# Substitutions in a nanobody against a GIY-YIG nuclease family protein

The target was a GIY-YIG nuclease family protein: MVYYVYILQCSDNSLYTGITTDLKRRISEHNHSEKGAKYTKIRRPVRLVYNEEHTDRSSASKREYEIKKLSRSEKLKIIKRRVDEI

The starting nanobody, numbered sequentially rather than by an antibody scheme, was: QLQLVESGGGLVQAGGSLRLSCTASGFVGAMGWFRQGPGKEREFVASIIFVDDSTYYADSVKGRFTISRDNAKNTLYLQMNSLKSEDTAVYYCAARGPGISRYNTRKLYWGKGTRVTVSS

The predicted pose of the binder on its target:
């Protein structure tokens, strides 16, 4: 089973970190559903700007915690990758 | 599988303008344009990073080409002005998914290309 640790960019340009097994469903929930997070519901629309795969929930939860502690500048360093980078 | 479809190529006189488009079928973190002229290696043209719209250009096109995007249509554009014969090439759209640097995911997705011919 694949767990995704992901980052959304919200309408106020803030960054939200979460975990899911289904990126498309979860992003739709954040944008359209009562099942969305409180933080993102008042900052719609949101869009996916980063994800990484994990093979188990424990490693995904640890990574989510690490990412949530990063500054905005540090998060942008993991998000931004140019097409011409090697 | 992320798919990229380019359009907008054609024949144009030197000094003219042309606008290329590329539509992506899925989530993207960055997109850009490369080109390959006759007998040359594929070279970078321009890139845009979706999180903050940061743009980057090859020196040979700065001031003449503008990269932009439309998030609602998931579409990338390249506005090419003041075209020169040296700009004659097949132009390829390229994309990188919202990346996983921890897992060193380096895959680029490529379109089939659109041909631009600049006549003198």
């Amino acid at each position: 089973m694949v767990y995704y640790v992901y980052i959304l960019q919200c309408s106020d340009n803030s960054l939200y970190t979460g975990i899911t097994t289904d990126l498309k469903r979860r992003i739709s929930e954040h944008n359209h559903s009562e099942k969305g997070a409180k933080y993102t519901k008042i900052r719609r629309p949101v869009r996916l700007v980063y994800n990484e795969e994990h093979t188990d929930r424990s490693s995904a939860s640890k990574r989510e915690y690490e990412i949530k502690k990063l500054s905005r500048s540090e998060k942008l360093k993991i998000i931004k990758r140019r097409v011409d980078e090697i | 599988q992320l798919q990229l479809v380019e359009s907008g190529g054609g024949l144009v006189q030197a000094g003219g303008s042309l606008r290329l488009s590329c539509t992506a079928s899925g989530f993207v973190g960055a997109m850009g344009w490369f080109r390959q002229g006759p007998g040359k290696e594929r070279e970078f043209v321009a890139s845009i990073i979706f999180v903050d719209d940061s743009t980057y250009y090859a020196d040979s096109v700065k001031g003449r080409f503008t990269i932009s995007r439309d998030n609602a249509k998931n579409t990338l554009y390249l506005q090419m002005n003041s075209l020169k014969s040296e700009d004659t090439a097949v132009y390829y759209c390229a994309a990188r998914g919202p990346g996983i640097s921890r897992y060193n995911t380096r895959k680029l997705y490529w379109g089939k290309g659109t041909r631009v011919t600049v006549s003198s």

All structures and binding changes here were predicted by computer, not measured in the lab.

## 1. I100Y and T105G

The substitutions modeled here were I100Y and T105G, both in CDR3, and they were predicted to enhance binding. Ile100 had only grazed target Tyr50, Glu52 and Glu53, whereas Tyr100 formed a backbone-to-backbone hydrogen bond with Asn51 on that strand. Gly105 gave up threonine's backbone bond to target Arg81.

Binder Pro98 also paired with the Asn51 backbone, and binder Val28 and Phe50 gained contacts with target Arg47. The loop probably lay better along the strand, though neither substitution was tested alone. This variant became the parent.

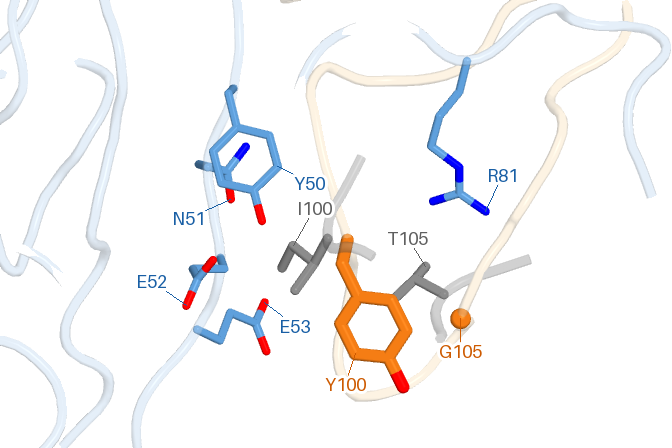
I100Y and T105G near target Tyr50, Asn51, Glu52, Glu53 and Arg81, with old side chains gray, new ones orange and target residues blue. The close-ups each come from a single predicted structure, whose polar contacts are dashed; the description keeps to bonds found in a majority of the models.

## 2. D52Y and R96M

When D52Y and R96M were introduced into the parent, predicted binding declined sharply. Asp52 in CDR2 had formed a salt bridge with target Lys80. Arg96 in CDR3 had rested against target Arg81 and Val83 and hydrogen-bonded to the backbone of Arg82 and Glu85. The variant could not be placed reliably, so its contacts were unknown, but neither neutral replacement had the chemistry to reproduce those polar interactions.

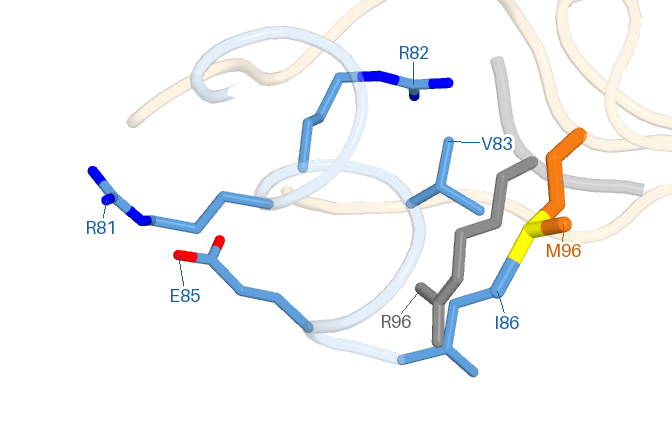
R96M beside target Arg81, Arg82, Val83, Glu85 and Ile86.

## 3. I49L and Y56F

Computed against the parent, I49L with Y56F came out negative for binding. Both conservative CDR2 substitutions kept their contacts, Leu49 with target Lys80 and Arg82, and Phe56 with Arg82. However, binder Asp52 and Ser54 lost contacts with Lys80, and Pro98 lost its backbone pairing with target Asn51. Small changes in shape may have unsettled the neighbors.

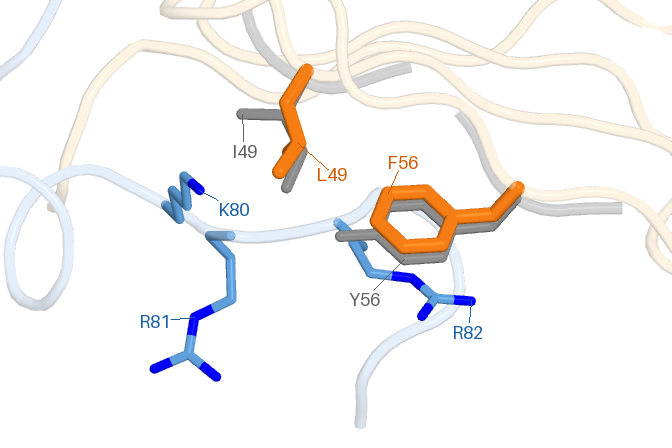
I49L and Y56F beside target Lys80, Arg81 and Arg82.

## 4. P98V and S101P

According to the model, P98V with S101P likely diminished binding. Val98 still lay against target Leu48 and Val49, added Tyr50 and kept a hydrogen bond to Asn51, but lacked proline's backbone-to-backbone pairing. Pro101 lost serine's faint contact with target Glu53. Because proline restricts the backbone, relocating it plausibly reshaped CDR3.

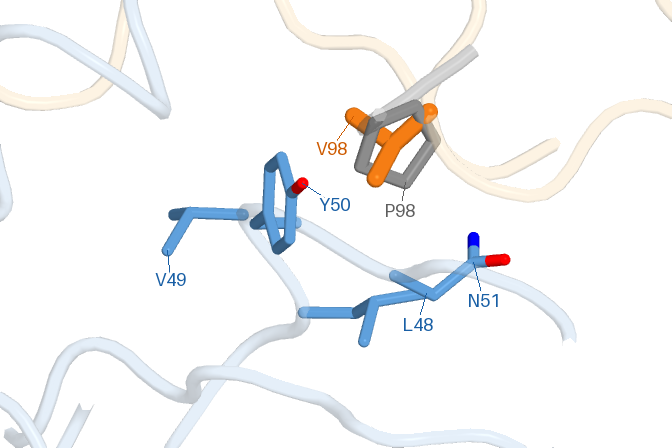
P98V along target Leu48, Val49, Tyr50 and Asn51.

## 5. R96S and P98D

In the variant with R96S and P98D, the modeled hold on the target was much weaker. Ser96 only brushed target Val83, losing arginine's bonds to the target loop. Asp98 abandoned target Leu48, Val49 and Asn51 and put a negative charge near Glu53, a probable repulsion. Binder Phe27 also came away from the target helix at Lys24 and Ile27.

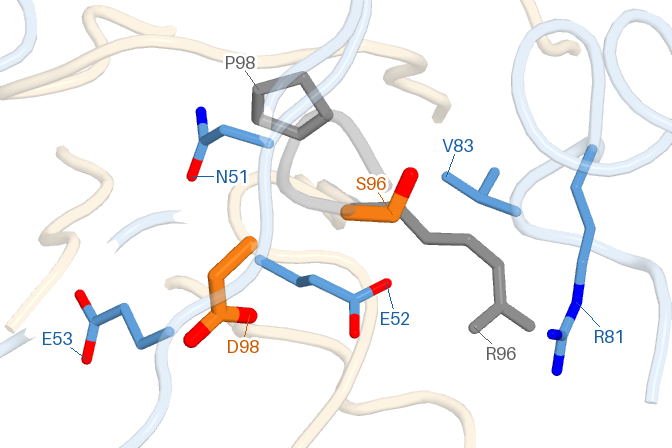
R96S and P98D near target Asn51, Glu53, Arg81 and Val83, with the old binder overlaid on the new pose.

## 6. S47P and F50D

S47P and F50D left the predicted hold much looser than the parent's. Asp50 formed a salt bridge with target Arg47, replacing phenylalanine's packing and backbone bond there. Pro47, like serine, hardly reached the target, but proline may have strained the binder strand leading into CDR2. Despite new contacts elsewhere, binder Val51 and Ser54 lost theirs with target Lys80.

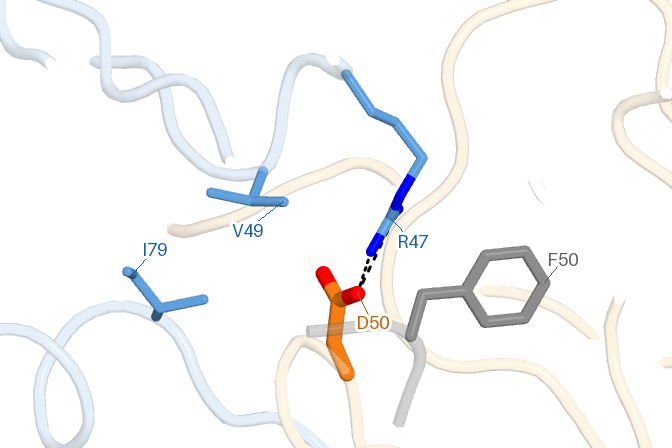
F50D near target Arg47, Val49 and Ile79.

## 7. V28A and R102G

Modeled next were V28A and R102G, which appeared to impair binding. Ala28 in CDR1 lost valine's backbone hydrogen bond to target Arg47, and Gly102 lost arginine's salt bridge and backbone bond to target Glu53. The binder thus gave up contacts at both ends of the target strand, and either loss could have mattered.

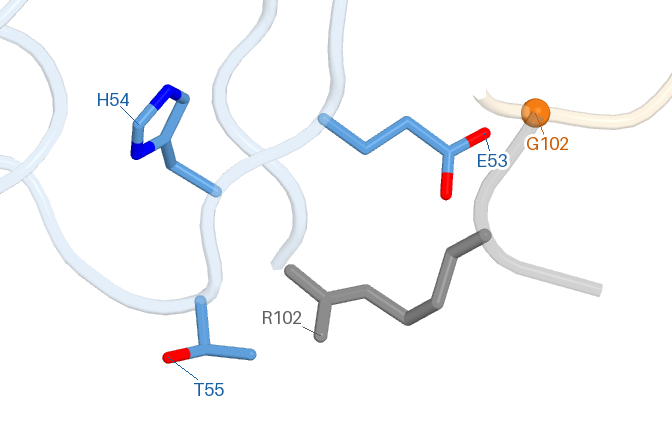
R102G beside target Glu53, His54 and Thr55.

## 8. F50D and Y56E

With F50D and Y56E in the parent, predicted binding fell steeply. Asp50 again formed a salt bridge with target Arg47, this time keeping the backbone bond, and Glu56 still leaned on target Arg82. Binder Val28 and Pro98, however, lost backbone bonds to the target strand. Both Asp50 variants fared badly, suggesting that an opposite charge was a poor trade for a ring against Arg47, although each carried another substitution.

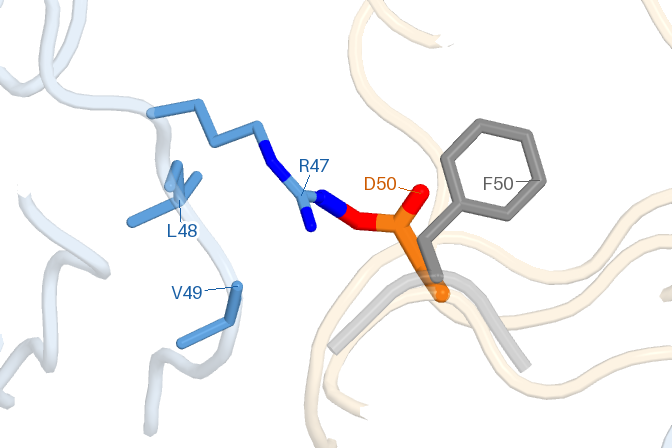
F50D beside target Arg47, Leu48 and Val49.

## 9. R96D and R102H

For R96D with R102H, the computed effect on binding was negative. Asp96 turned a like-charge encounter with target Arg81 into a salt bridge and touched Ile86, but lost arginine's bonds to the target backbone. His102 lost the salt bridge to target Glu53. The pose shifted, with binder Phe27 moving from the target helix to Val49 and Tyr50. Matching the charge of Arg81 apparently did not cover these losses.

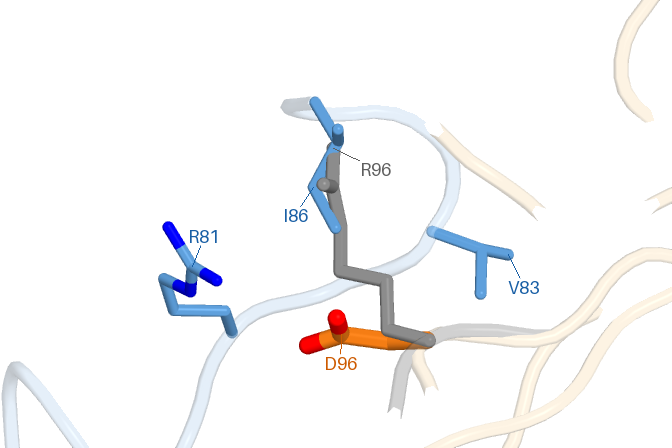
R96D near target Arg81, Val83 and Ile86, with the old binder overlaid on the new pose.

## 10. I49D and R106Q

The model indicated that I49D with R106Q likely reduced binding. Ile49 had spanned target Lys80 and Arg82, whereas Asp49 touched only Lys80, without a salt bridge. Gln106 stayed against target Arg81 and removed a like charge. Position 49 may have been using the hydrocarbon stems of the basic side chains, a job suited to isoleucine.

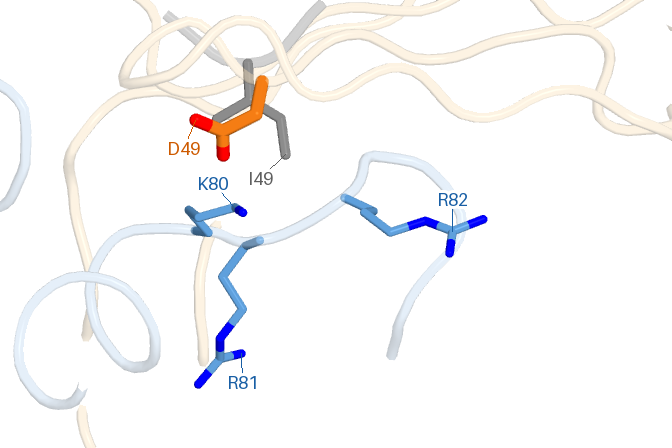
I49D beside target Lys80, Arg81 and Arg82.

## 11. P98S and Y100I

In the variant carrying P98S and Y100I, the predicted grip was far weaker. Ser98 remained against target Leu48 and Val49, and Ile100 met target Arg82, but both positions lost their backbone pairing with Asn51. Side chains probably mattered here partly through how they positioned the main chain.

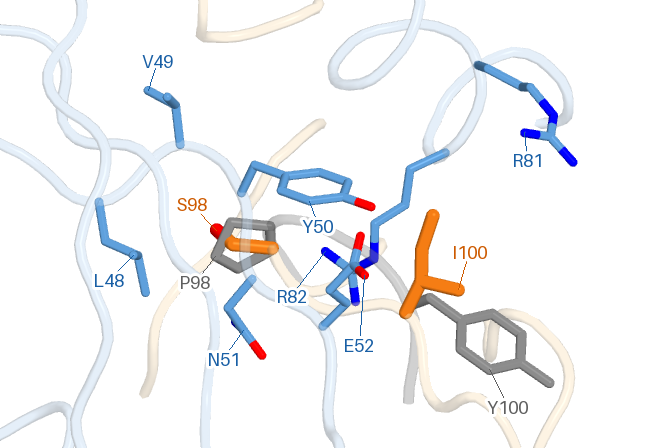
P98S and Y100I with target Leu48 through Glu52, Arg81 and Arg82.

## 12. F50N and G99T

F50N and G99T loosened the modeled hold relative to the parent. Asn50 kept the backbone bond to target Arg47 but lost the ring's packing. Thr99 added a hydrogen bond to target Asn51 and contact with Glu53, where glycine had scarcely engaged. Those gains seemingly failed to offset the losses, which included binder Val28's bond to Arg47.

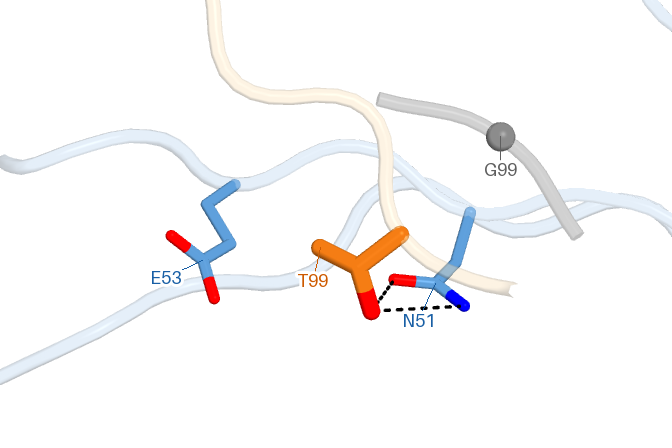
G99T near target Asn51 and Glu53, with the old binder overlaid on the new pose.

## 13. M31N and A94L

This trial modeled M31N and A94L, which appeared to impair binding severely. Met31 and Ala94 had only skimmed target Val83, and the variant had no dependable docked position, so contacts did not explain the result. Both positions usually support a nanobody's core, which added polarity or bulk might have disturbed.

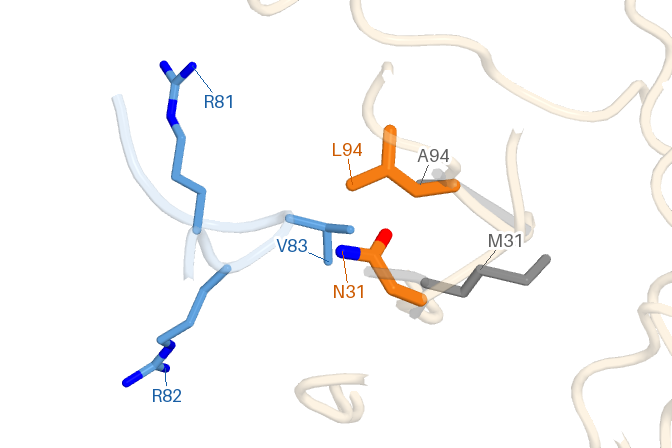
M31N and A94L near target Arg81, Arg82 and Val83, with the variant overlaid on the parent's pose.

## 14. R102S and Y103P

Once R102S and Y103P were introduced, predicted binding declined. Ser102 lost the salt bridge and backbone bond to target Glu53, and Pro103 lost tyrosine's marginal contact with it. Every replacement of Arg102 removed that bridge and accompanied a decline, though none was made alone.

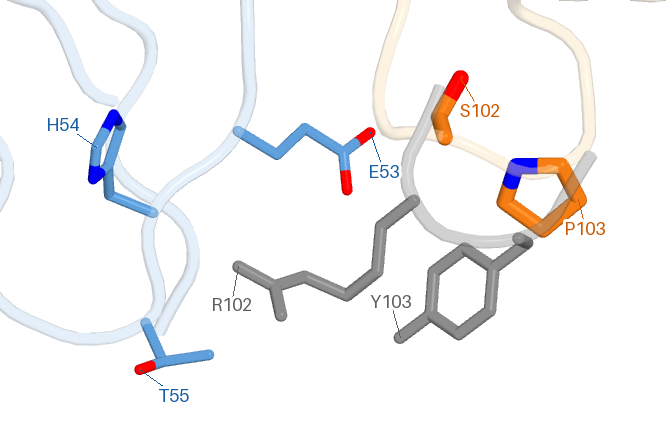
R102S and Y103P beside target Glu53, His54 and Thr55.

## 15. A30L and D52T

Computed against the parent, A30L with D52T was strongly negative for binding. Ala30 in CDR1 had sat just within reach of target Arg81 and Val83, and Asp52 had paired with target Lys80. No trustworthy pose emerged. Leucine may have crowded the target loop, and neutral threonine could not preserve the salt bridge.

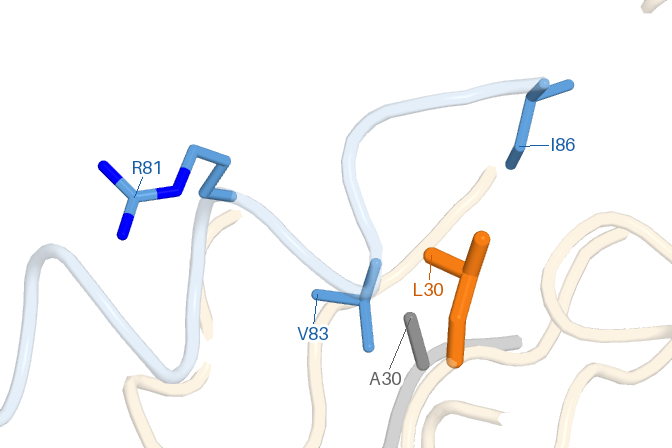
A30L near target Arg81, Val83 and Ile86.

## 16. S54Y and R106K

Going by the model, S54Y with R106K likely weakened binding. Tyr54 lost serine's hydrogen bond to target Lys80 and found no lasting partner. Lys106 kept its charge but no longer rested on target Arg81. A new backbone bond from binder Gly99 to target Arg82 apparently did not compensate.

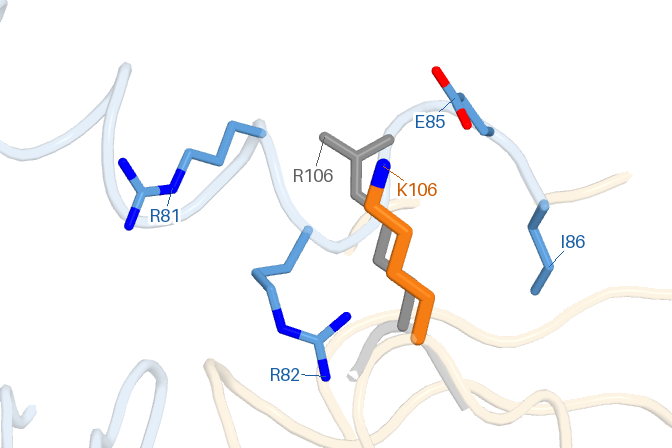
R106K near target Arg81, Arg82, Glu85 and Ile86.

## 17. G29A and K107P

In the variant with G29A and K107P, the predicted hold was stronger. Neither old residue had made a steady target contact; afterward, Ala29 just reached target Val49 and Pro107 still made none.

The gains lay elsewhere. Binder Tyr100 settled against target Tyr50 and Glu52, and binder Arg106 bonded to the backbone of target Ile78, while binder Asp52, Arg96 and Pro98 gave up some contact. Both substitutions limit backbone freedom, so either may have steadied its loop in a useful shape. This variant became the parent.

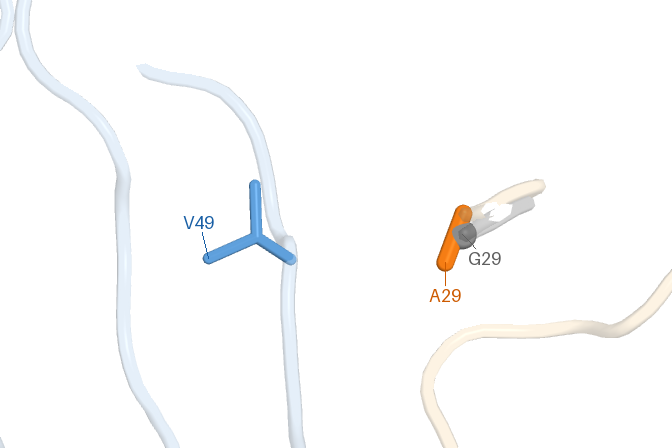
G29A beside target Val49.

## 18. Y100N and R106M

Y100N and R106M left the computed hold looser than the new parent's. Asn100 lost the packing against target Tyr50 and Glu52 and the pairing with Asn51. Met106 touched target Tyr50 but could not donate arginine's hydrogen bonds to the backbone of Ile78 and Ile79. Binder Val51 also lost target Gln9 and Leu76, suggesting that the disturbance spread beyond CDR3.

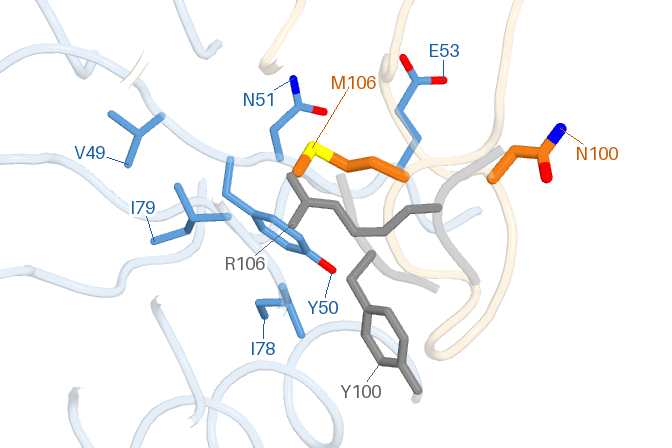
Y100N and R106M near target Tyr50, Asn51, Glu53, Ile78 and Ile79, with the old binder overlaid on the new pose.

## 19. A29G and Y100I

The reversions A29G and Y100I were modeled together and appeared to impair binding greatly. Gly29 lost the light touch on target Val49, and Ile100 merely grazed target Glu52 and Glu53, without pairing with Asn51. Binder Phe27 and Val51 changed partners too. Gly105 and Pro107 remained, so they seemed insufficient on their own to sustain the gains.

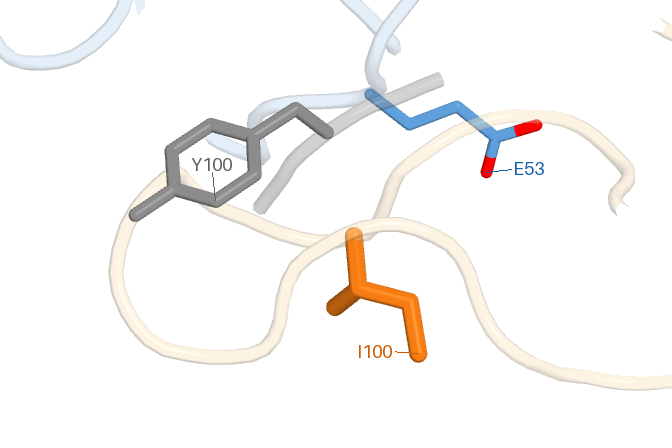
Y100I near target Glu53, with the old binder overlaid on the new pose.

## The resulting design

The best design came from trial 17, carried G29A, I100Y, T105G and K107P, and was predicted to bind far better than the start, with a confidently modeled interface.

Its sequence was: QLQLVESGGGLVQAGGSLRLSCTASGFVAAMGWFRQGPGKEREFVASIIFVDDSTYYADSVKGRFTISRDNAKNTLYLQMNSLKSEDTAVYYCAARGPGYSRYNGRPLYWGKGTRVTVSS

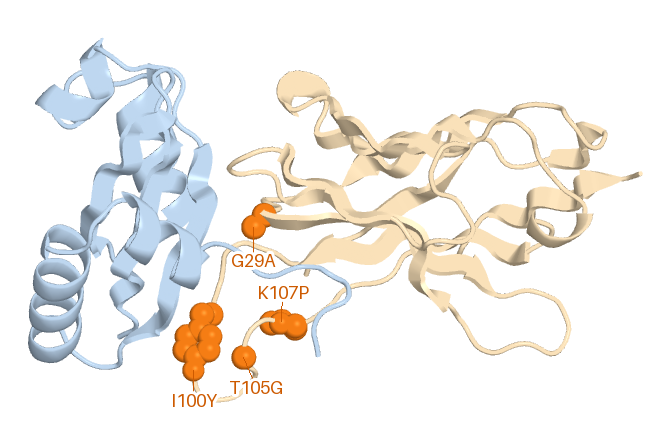
The whole final complex, with the target pale blue, the binder pale orange and side chains that differ from the start as orange spheres.

## What this target wants from a binder

Substitutions came in pairs, so preferences at single positions remained inferences. Along the target strand from Arg47 to Glu53, the predictions favored backbone pairing supported by rings: binder Pro98 and Tyr100 paired with Asn51, and Phe50 lay against Arg47. Hydrophobic binder Phe27 and Val51 linked that strand to the target's helices.

At the target loop from Lys80 to Glu85, they favored an acid at binder position 52 for Lys80, and arginines at 96 and 106 to reach the backbone in and just before the loop. Binder Ile49 and Tyr56 lay against target Arg82, while Phe34, Phe44 and Leu108, never varied, covered target Val83 or Asp84. Ala29, Gly105 and Pro107 contributed little direct contact and may have shaped the binder's loops.

The predictions went against variants that swapped packing residues for acids to match the target's positive charges, removed Asp52 or the CDR3 arginines, or added bulk or polarity near the nanobody core. Proline accompanied a gain at 107 but losses at 47, 101 and 103, so stiffening appeared useful only where it suited the bound shape.